Client: How can a small helical binder grip a site that mixes charged side chains, exposed backbone and scattered nonpolar patches? My target is the chemotaxis protein CheX from Actinomycetes.

Target sequence: MSGTDVALPTHLPEPKQVKDLFTDLLDRAVELRPGPPFAVSPSYPASIASFVDDRLIVRAVVALDLPLSAHLGSALALVPASGAEAAIEDGALPDSTAEGLSEVFNVMASLFNTEETAHVKLYQAHCSGAQLPHDARARTQILGRREDYLVDVAGYGSGRLAVVLC

Starting minibinder: SLEGKTLEDIAEEALESIEELKEFVEEGGEEEEVLRKKNEILYNAYVDMDIVYYSRPDLNTKEGAKKFDKLMLYLREKLLEV

Modelled complex:
Amino acid sequence: MSGTDVALPTHLPEPKQVKDLFTDLLDRAVELRPGPPFAVSPSYPASIASFVDDRLIVRAVVALDLPLSAHLGSALALVPASGAEAAIEDGALPDSTAEGLSEVFNVMASLFNTEETAHVKLYQAHCSGAQLPHDARARTQILGRREDYLVDVAGYGSGRLAVVLC
Amino acid sequence: SLEGKTLEDIAEEALESIEELKEFVEEGGEEEEVLRKKNEILYNAYVDMDIVYYSRPDLNTKEGAKKFDKLMLYLREKLLEV
Repeated sequence: MSGTDVALPTHLPEPKQVKDLFTDLLDRAVELRPGPPFAVSPSYPASIASFVDDRLIVRAVVALDLPLSAHLGSALALVPASGAEAAIEDGALPDSTAEGLSEVFNVMASLFNTEETAHVKLYQAHCSGAQLPHDARARTQILGRREDYLVDVAGYGSGRLAVVLC
Repeated sequence: SLEGKTLEDIAEEALESIEELKEFVEEGGEEEEVLRKKNEILYNAYVDMDIVYYSRPDLNTKEGAKKFDKLMLYLREKLLEV
């Protein structure tokens, strides 16, 4: 009769943890500052990652607008900044950039995991230009337990990040 | 069902649910339950609008996308007033 009957919580990461994760992963300066609420809509191409607990319940989603998707994915994939700008213009990420972004999302799972929280893992990643499931997009609308950032990736550019607990 | 509904119809149904939520709050509803109900209203409206938007060629346009966004922003603002 252990804790298997009671779901452990999920906590929002501290901004420094997010900044440090990006900085370490990309080996370049990444700055975060508070941003206006960002939710995925038909007007804005975006990328979404969903994180599930061991019971496959979605506990968090992370959303990036197209500019940040391109900048983070390109920085990890070592695609030049001009390639990131081309992806933004095209409205879709080329495969190498999307693969880079998927790795960013995979590493971001660690932001939610502590001994006092439910263990979560990346469930699905939907990069800009891919069809986004209705429920993933709807979860970016959630009020209350969320943090929204303007993110700047040195050498590339800026964009919007939302971290949303479900 | 969603057959024949416009984006505005979905928003209006959500506004009706918001009015019911205001009554729940006035009757002493708990803050945690109020937040859950707010998110249920937003989730359902978004999913319904998303289905209608992508299933109707006359709505799946730049103008339709802007309307979708405006209606969802409006609903979000109305819920923050609750």

Consultant: It has to cover the nonpolar patches without stranding polar groups away from water. The target offers a loop around S41, P42 and S43, a helical stretch carrying H134, R137, A138 and Q141, and another loop at I142 and L143. The binder meets these with its second and third helices. All structures and binding outcomes here are computed, not measured. Each round is compared with the reference, the best design so far.

Client: Is predicted binding lower or higher after A65->F/D69->Y in the binder?

Consultant: Much lower. In the reference, the binder's third helix lies against the target loop: A65 touches P42 and hydrogen-bonds through its backbone to S43, while D69 hydrogen-bonds to S41 and S43. The variant cannot be placed reliably, so its contacts are unknown. Two aromatic rings may crowd this loop, and the carboxylate that suited its serines is gone.

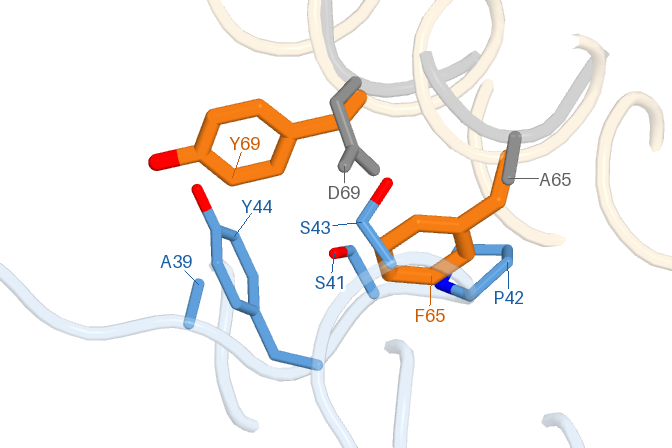
D69->Y/A65->F is laid onto the earlier pose near target S41, P42 and S43, with old side chains gray, new ones orange and target residues blue. In every panel, a dashed line is a polar contact in that particular model; the text follows the consensus of the predictions, so the two can differ.

Client: Is Y53->F/S55->A an upgrade over the reference?

Consultant: No, it's predicted to be a sideways move. Binder residue 53 rests on target P42 with or without its hydroxyl, suggesting that the ring is what counts. Residue 55 has no lasting target contact either way. The backbone bond from binder A65 to S43 disappears at no evident cost. The starting design stays.

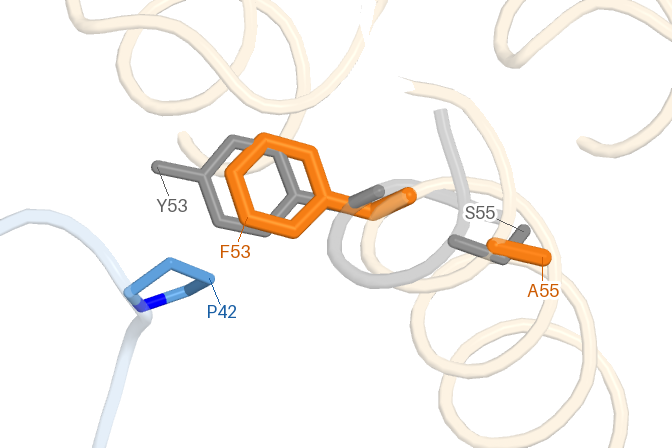
Y53->F/S55->A is shown with target P42.

Client: Does Y46->F/A65->I give the target a stronger partner?

Consultant: Yes, a much stronger one in the model, and it becomes the reference. Binder residue 46 gives up a hydrogen bond to the target's V40 backbone, keeps its ring against R137, A138 and Q141, and adds S41. Binder I65 leans on S43, replacing alanine's P42 contact and backbone bond. The ring may settle better without that tether, but the substitutions share the credit.

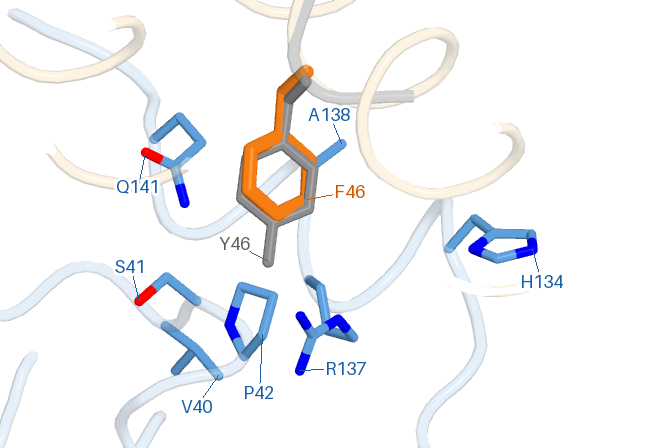
Y46->F is shown among target V40, S41, R137, A138 and Q141.

Client: What is the expected affinity change for Y43->F/I65->A?

Consultant: An increase, so both are carried forward. Binder residue 43 lies against target D135 and A138 before and after, and the restored A65 returns from S43 to P42. Tyrosine's hydroxyl has no hydrogen bond to the target here, so removing it may make the ring cheaper to bury. That is an inference, since position 65 changes too.

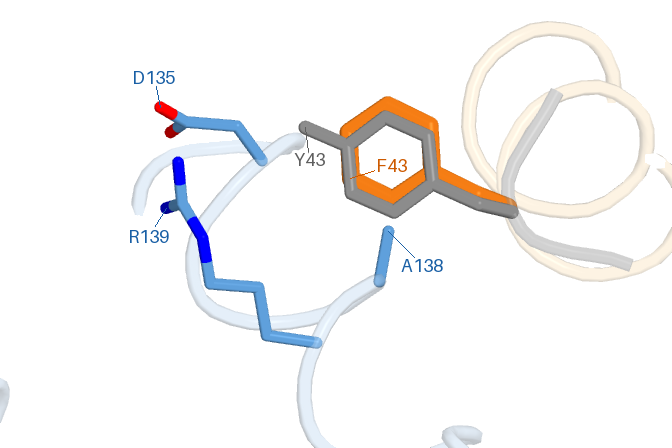
Y43->F is shown beside target D135, A138 and R139.

Client: Does F46->Y/K66->E reduce the binder's affinity?

Consultant: Yes, predicted affinity falls sharply. Binder Y46 keeps the ring contacts and hydrogen-bonds to target R137 and the V40 backbone, while binder D50 stops nestling against R137. Residue 66 only grazes target S43, whichever charge it carries. The contacts don't explain so large a drop, though they do show that added hydrogen bonds guarantee nothing.

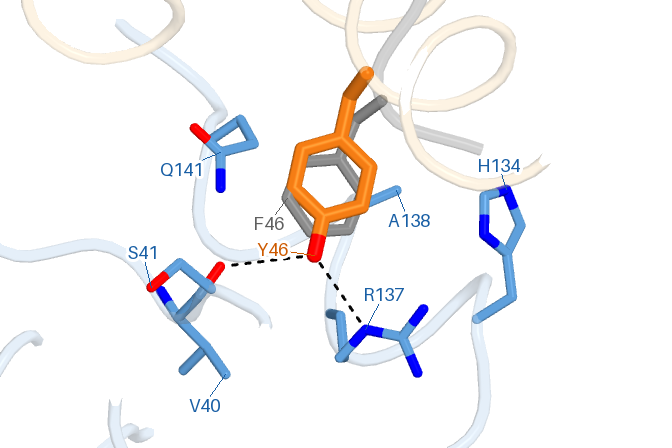
F46->Y is shown with target V40, R137, A138 and Q141.

Client: Is the binder improved by F43->Y/A65->S/D69->A?

Consultant: It appears not; modelled binding worsens. Binder residue 43 still meets target D135 and A138, and residue 65 still meets P42. The clearest loss is at 69, where alanine merely brushes S41 and cannot make aspartate's hydrogen bonds to S41 and S43. That is a plausible cause, although the added hydroxyls may contribute.

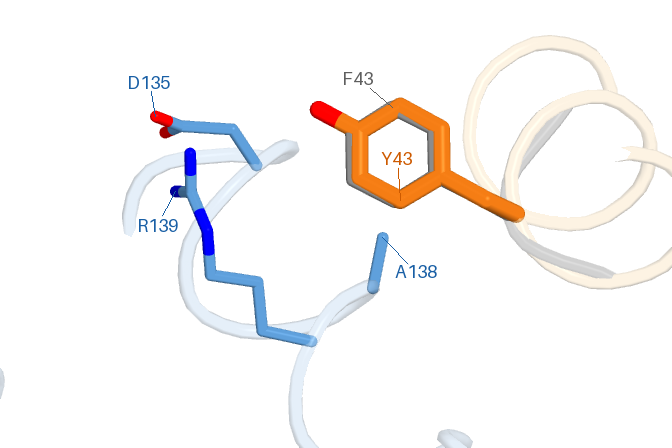
F43->Y is shown near target D135, A138 and R139.

Client: Is predicted binding lower or higher after Y54->K/F68->Y?

Consultant: Far lower. Binder Y54 only skims the target around P42, H134 and R137, but lysine there puts a positive charge near R137, which probably repels it. Binder residue 68 stays on P42. Close contacts also vanish between binder F43, D50 and I51 and target D135, R137 and H134, respectively, suggesting a disturbance along the helix.

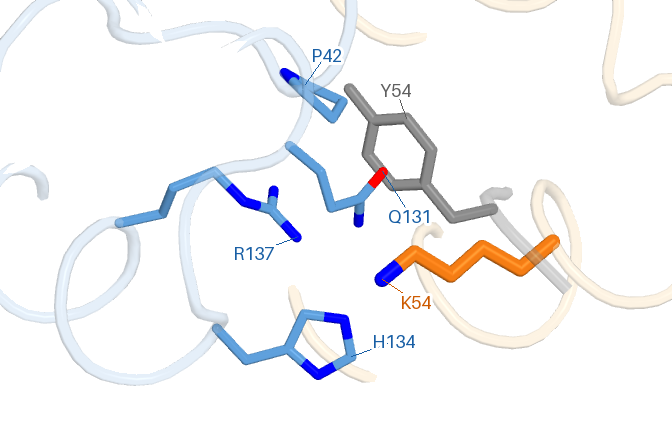
Y54->K is shown with target P42, Q131, H134 and R137.

Client: Is F43->H/D50->E an upgrade?

Consultant: No, it's a predicted downgrade. The smaller, more polar H43 loses target D135 and scarcely reaches A138. Binder E50 preserves the hydrogen bond to H134 and the salt bridge to R137, but fits less snugly against that arginine, and binder I51 leaves H134. Poorer coverage of the target helix could come from either substitution.

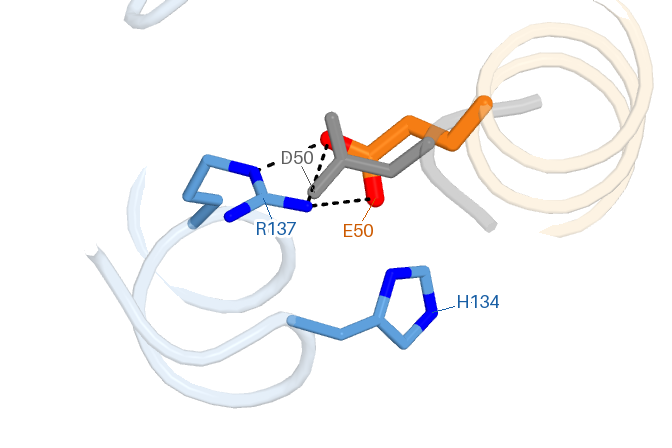
D50->E is shown beside target H134 and R137.

Client: Does L42->A/F46->L make a stronger partner for the target?

Consultant: No, a much weaker one by prediction. Binder L42 covers target Q141 and L143, which alanine is too short to hold. Binder L46 keeps A138 and Q141 but loses the ring's contact with R137. New contacts elsewhere, including a hydrogen bond from binder Y54 to R137, apparently cannot repay the lost nonpolar surface.

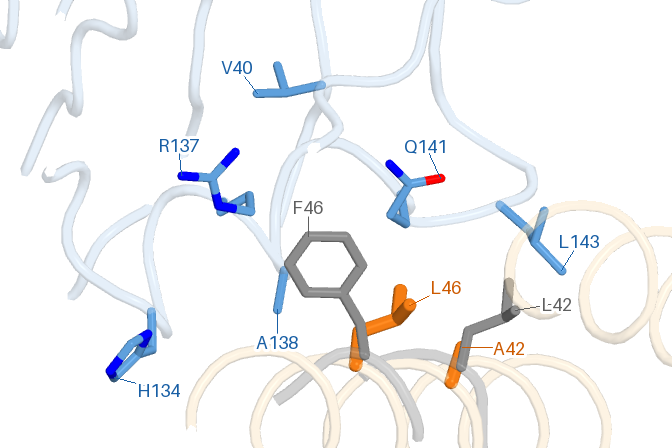
F46->L/L42->A is shown with target R137, A138, Q141 and L143.

Client: What affinity change is expected for L35->E/K38->L/D50->E?

Consultant: A large decrease. Binder L35 sits against target L143 and G144, whereas glutamate makes only glancing contact. Binder L38 gains L143, but N39 no longer rests against it. E50 keeps all of aspartate's interactions with H134 and R137, so I suspect the charge placed beside the target's leucine, though it isn't tested alone.

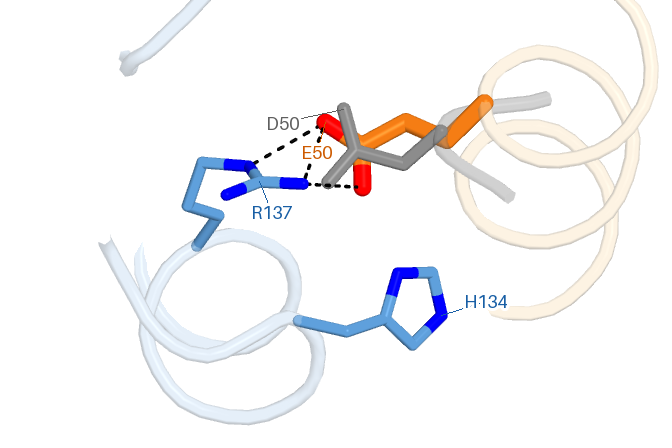
D50->E is shown with target H134 and R137.

Client: Does N39->L/F68->L reduce affinity?

Consultant: Yes, it seems to fall steeply in the model. In the reference, binder N39 touches target I142 and L143 and hydrogen-bonds to the L143 backbone, while binder F68 covers P42. No trustworthy arrangement emerges for the variant. Leucine's side chain cannot make that hydrogen bond, so it may leave a backbone group covered but unpaired.

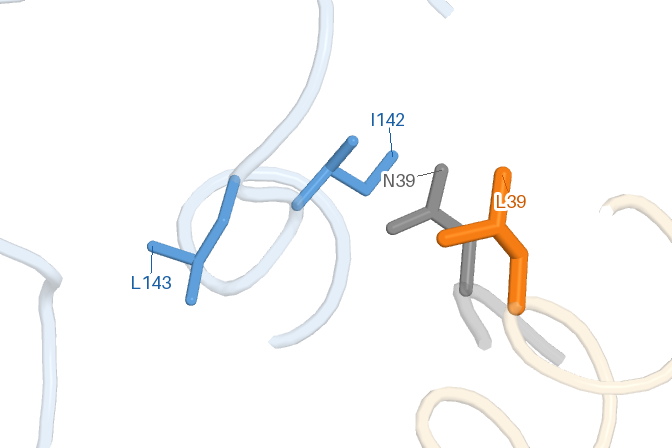
N39->L is shown near target I142 and L143.

Client: Is the design improved by N39->S/F43->L?

Consultant: Apparently not; predicted binding declines. Binder S39 keeps the bond to the target's L143 backbone and the contact with I142, but otherwise loses touch with L143. Binder L43 holds A138 and lets go of D135. Both side chains shrink, so keeping the hydrogen bond may not be enough when coverage thins.

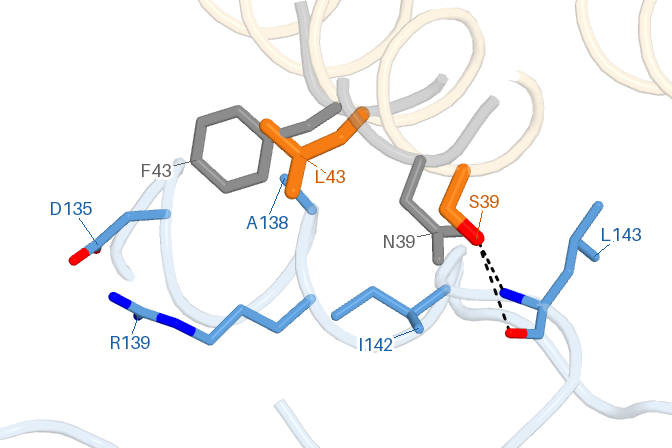
N39->S/F43->L is shown with target D135, A138, I142 and L143.

Client: Is computed binding lower or higher after K38->Q/Y53->H/A65->L?

Consultant: Much lower. Binder Q38 just grazes target L143, where lysine has no stable contact, and residues 53 and 65 both remain on P42. Binder R76 shifts its hydrogen bond to the backbone of Q141, and D50 loosens against R137. Histidine may be a poorer cover for proline, but the contacts leave the size of the loss unexplained.

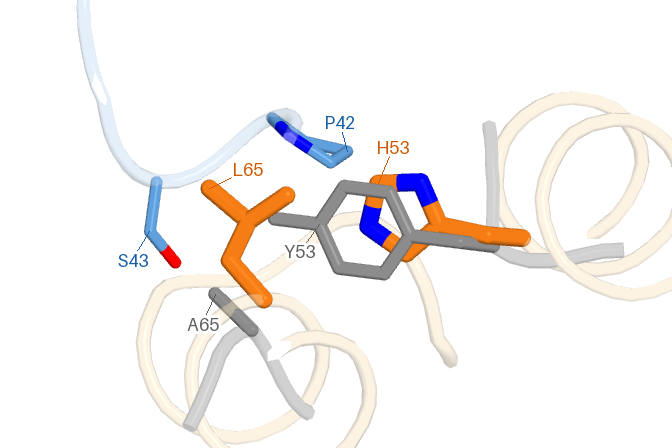
A65->L/Y53->H is shown beside target P42 and S43.

Client: Is F46->Y/F68->L/L80->I an upgrade?

Consultant: Yes, it's a predicted upgrade, and all three enter the reference. Binder Y46 keeps its ring contacts, adds target S41 and hydrogen-bonds to R137, this time without bonding to V40. L68 still covers P42, and I80 reaches L143, which L80 does not hold. Binder F43, V47 and Y54 also gain R139, H134 and P42, respectively, although N39 and D50 lose some snugness. No single substitution earns the credit, but Y46 and L68 are evidently workable, which shifts suspicion for their earlier losses toward K66->E and N39->L.

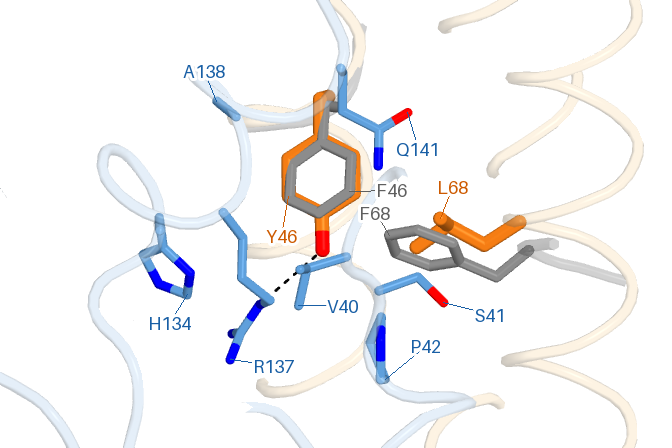
F46->Y/F68->L is shown with target S41, P42, R137, A138 and Q141.

Client: Does L42->A/Y53->H give the target a stronger partner?

Consultant: No, the prediction is a far weaker one. Binder residue 42 loses target I142 and L143, and H53 hardly reaches P42. Binder Y46 also slips off S41 and R137, and Y54 moves from P42 to H134. Both target loops lose cover, a likely cause, and each substitution has already appeared in another large loss.

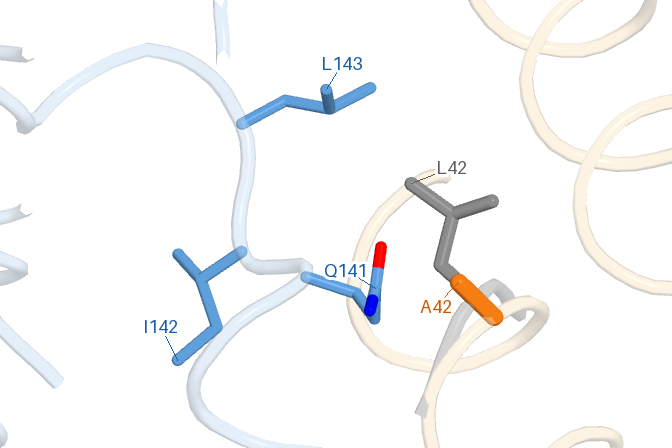
L42->A is shown with target Q141, I142 and L143.

Client: What is the expected affinity change for L42->F/Y46->M?

Consultant: A large decrease. In the reference, binder L42 fits against target I142 and L143, and Y46 spans S41, R137, A138 and Q141. The variant's placement is too uncertain to read contacts from. Phenylalanine may be too bulky at 42, while methionine lacks both the flat ring and the hydroxyl at 46.

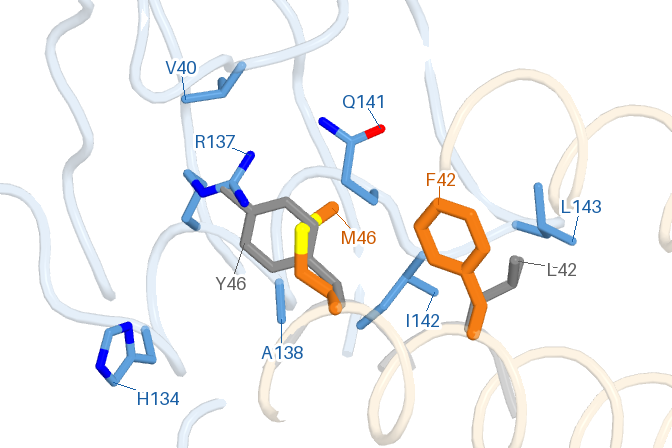
Y46->M/L42->F is shown among target R137, A138, Q141, I142 and L143.

Client: Which design comes out best overall?

Consultant: The reference established by F46->Y/F68->L/L80->I. It is predicted to bind far better than the start, with a confidently modelled interface. Since positions 46 and 65 return to their original residues, its net substitutions are Y43->F/F68->L/L80->I.

Final sequence: SLEGKTLEDIAEEALESIEELKEFVEEGGEEEEVLRKKNEILFNAYVDMDIVYYSRPDLNTKEGAKKLDKLMLYLREKLIEV

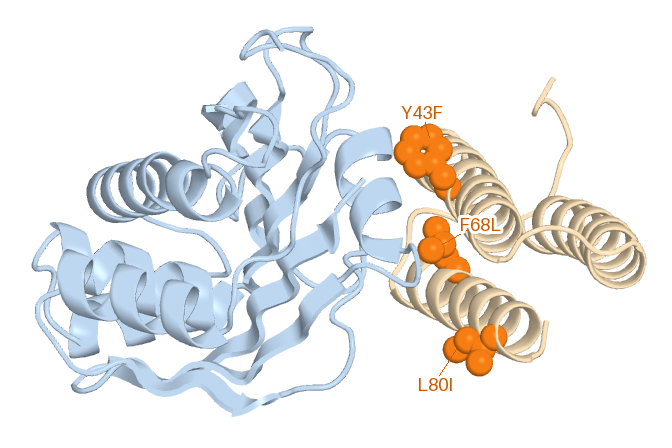
The final complex shows the target in pale blue and the binder in pale orange, with side chains that differ from the start as orange spheres.

Client: So what does this target want from a binder?

Consultant: The predictions favor nonpolar cover with a few well-placed polar anchors, bearing in mind that every substitution is judged in combination. Against the target helix, they favor phenylalanine at binder position 43 and an aromatic ring at 46, either phenylalanine or tyrosine depending on context. Binder D50 supplies a short acidic partner for target H134 and R137.

Around target I142 and L143, they favor binder L35, L42 and I80, with N39 bonding to the exposed backbone. Target P42 suits tyrosine or phenylalanine at 53 and a hydrophobic residue at 68, while D69 pairs with target S41 and S43. Alanine serves at 65, though isoleucine also appears in an improved design.

They disfavor designs that put positive charge near target R137, acid at binder 35 or 66, histidine at 43 or 53, or glutamate at 50. The same goes for shrinking or enlarging L42, removing the ring at 46, or giving up the hydrogen-bonding side chains at 39 and 69.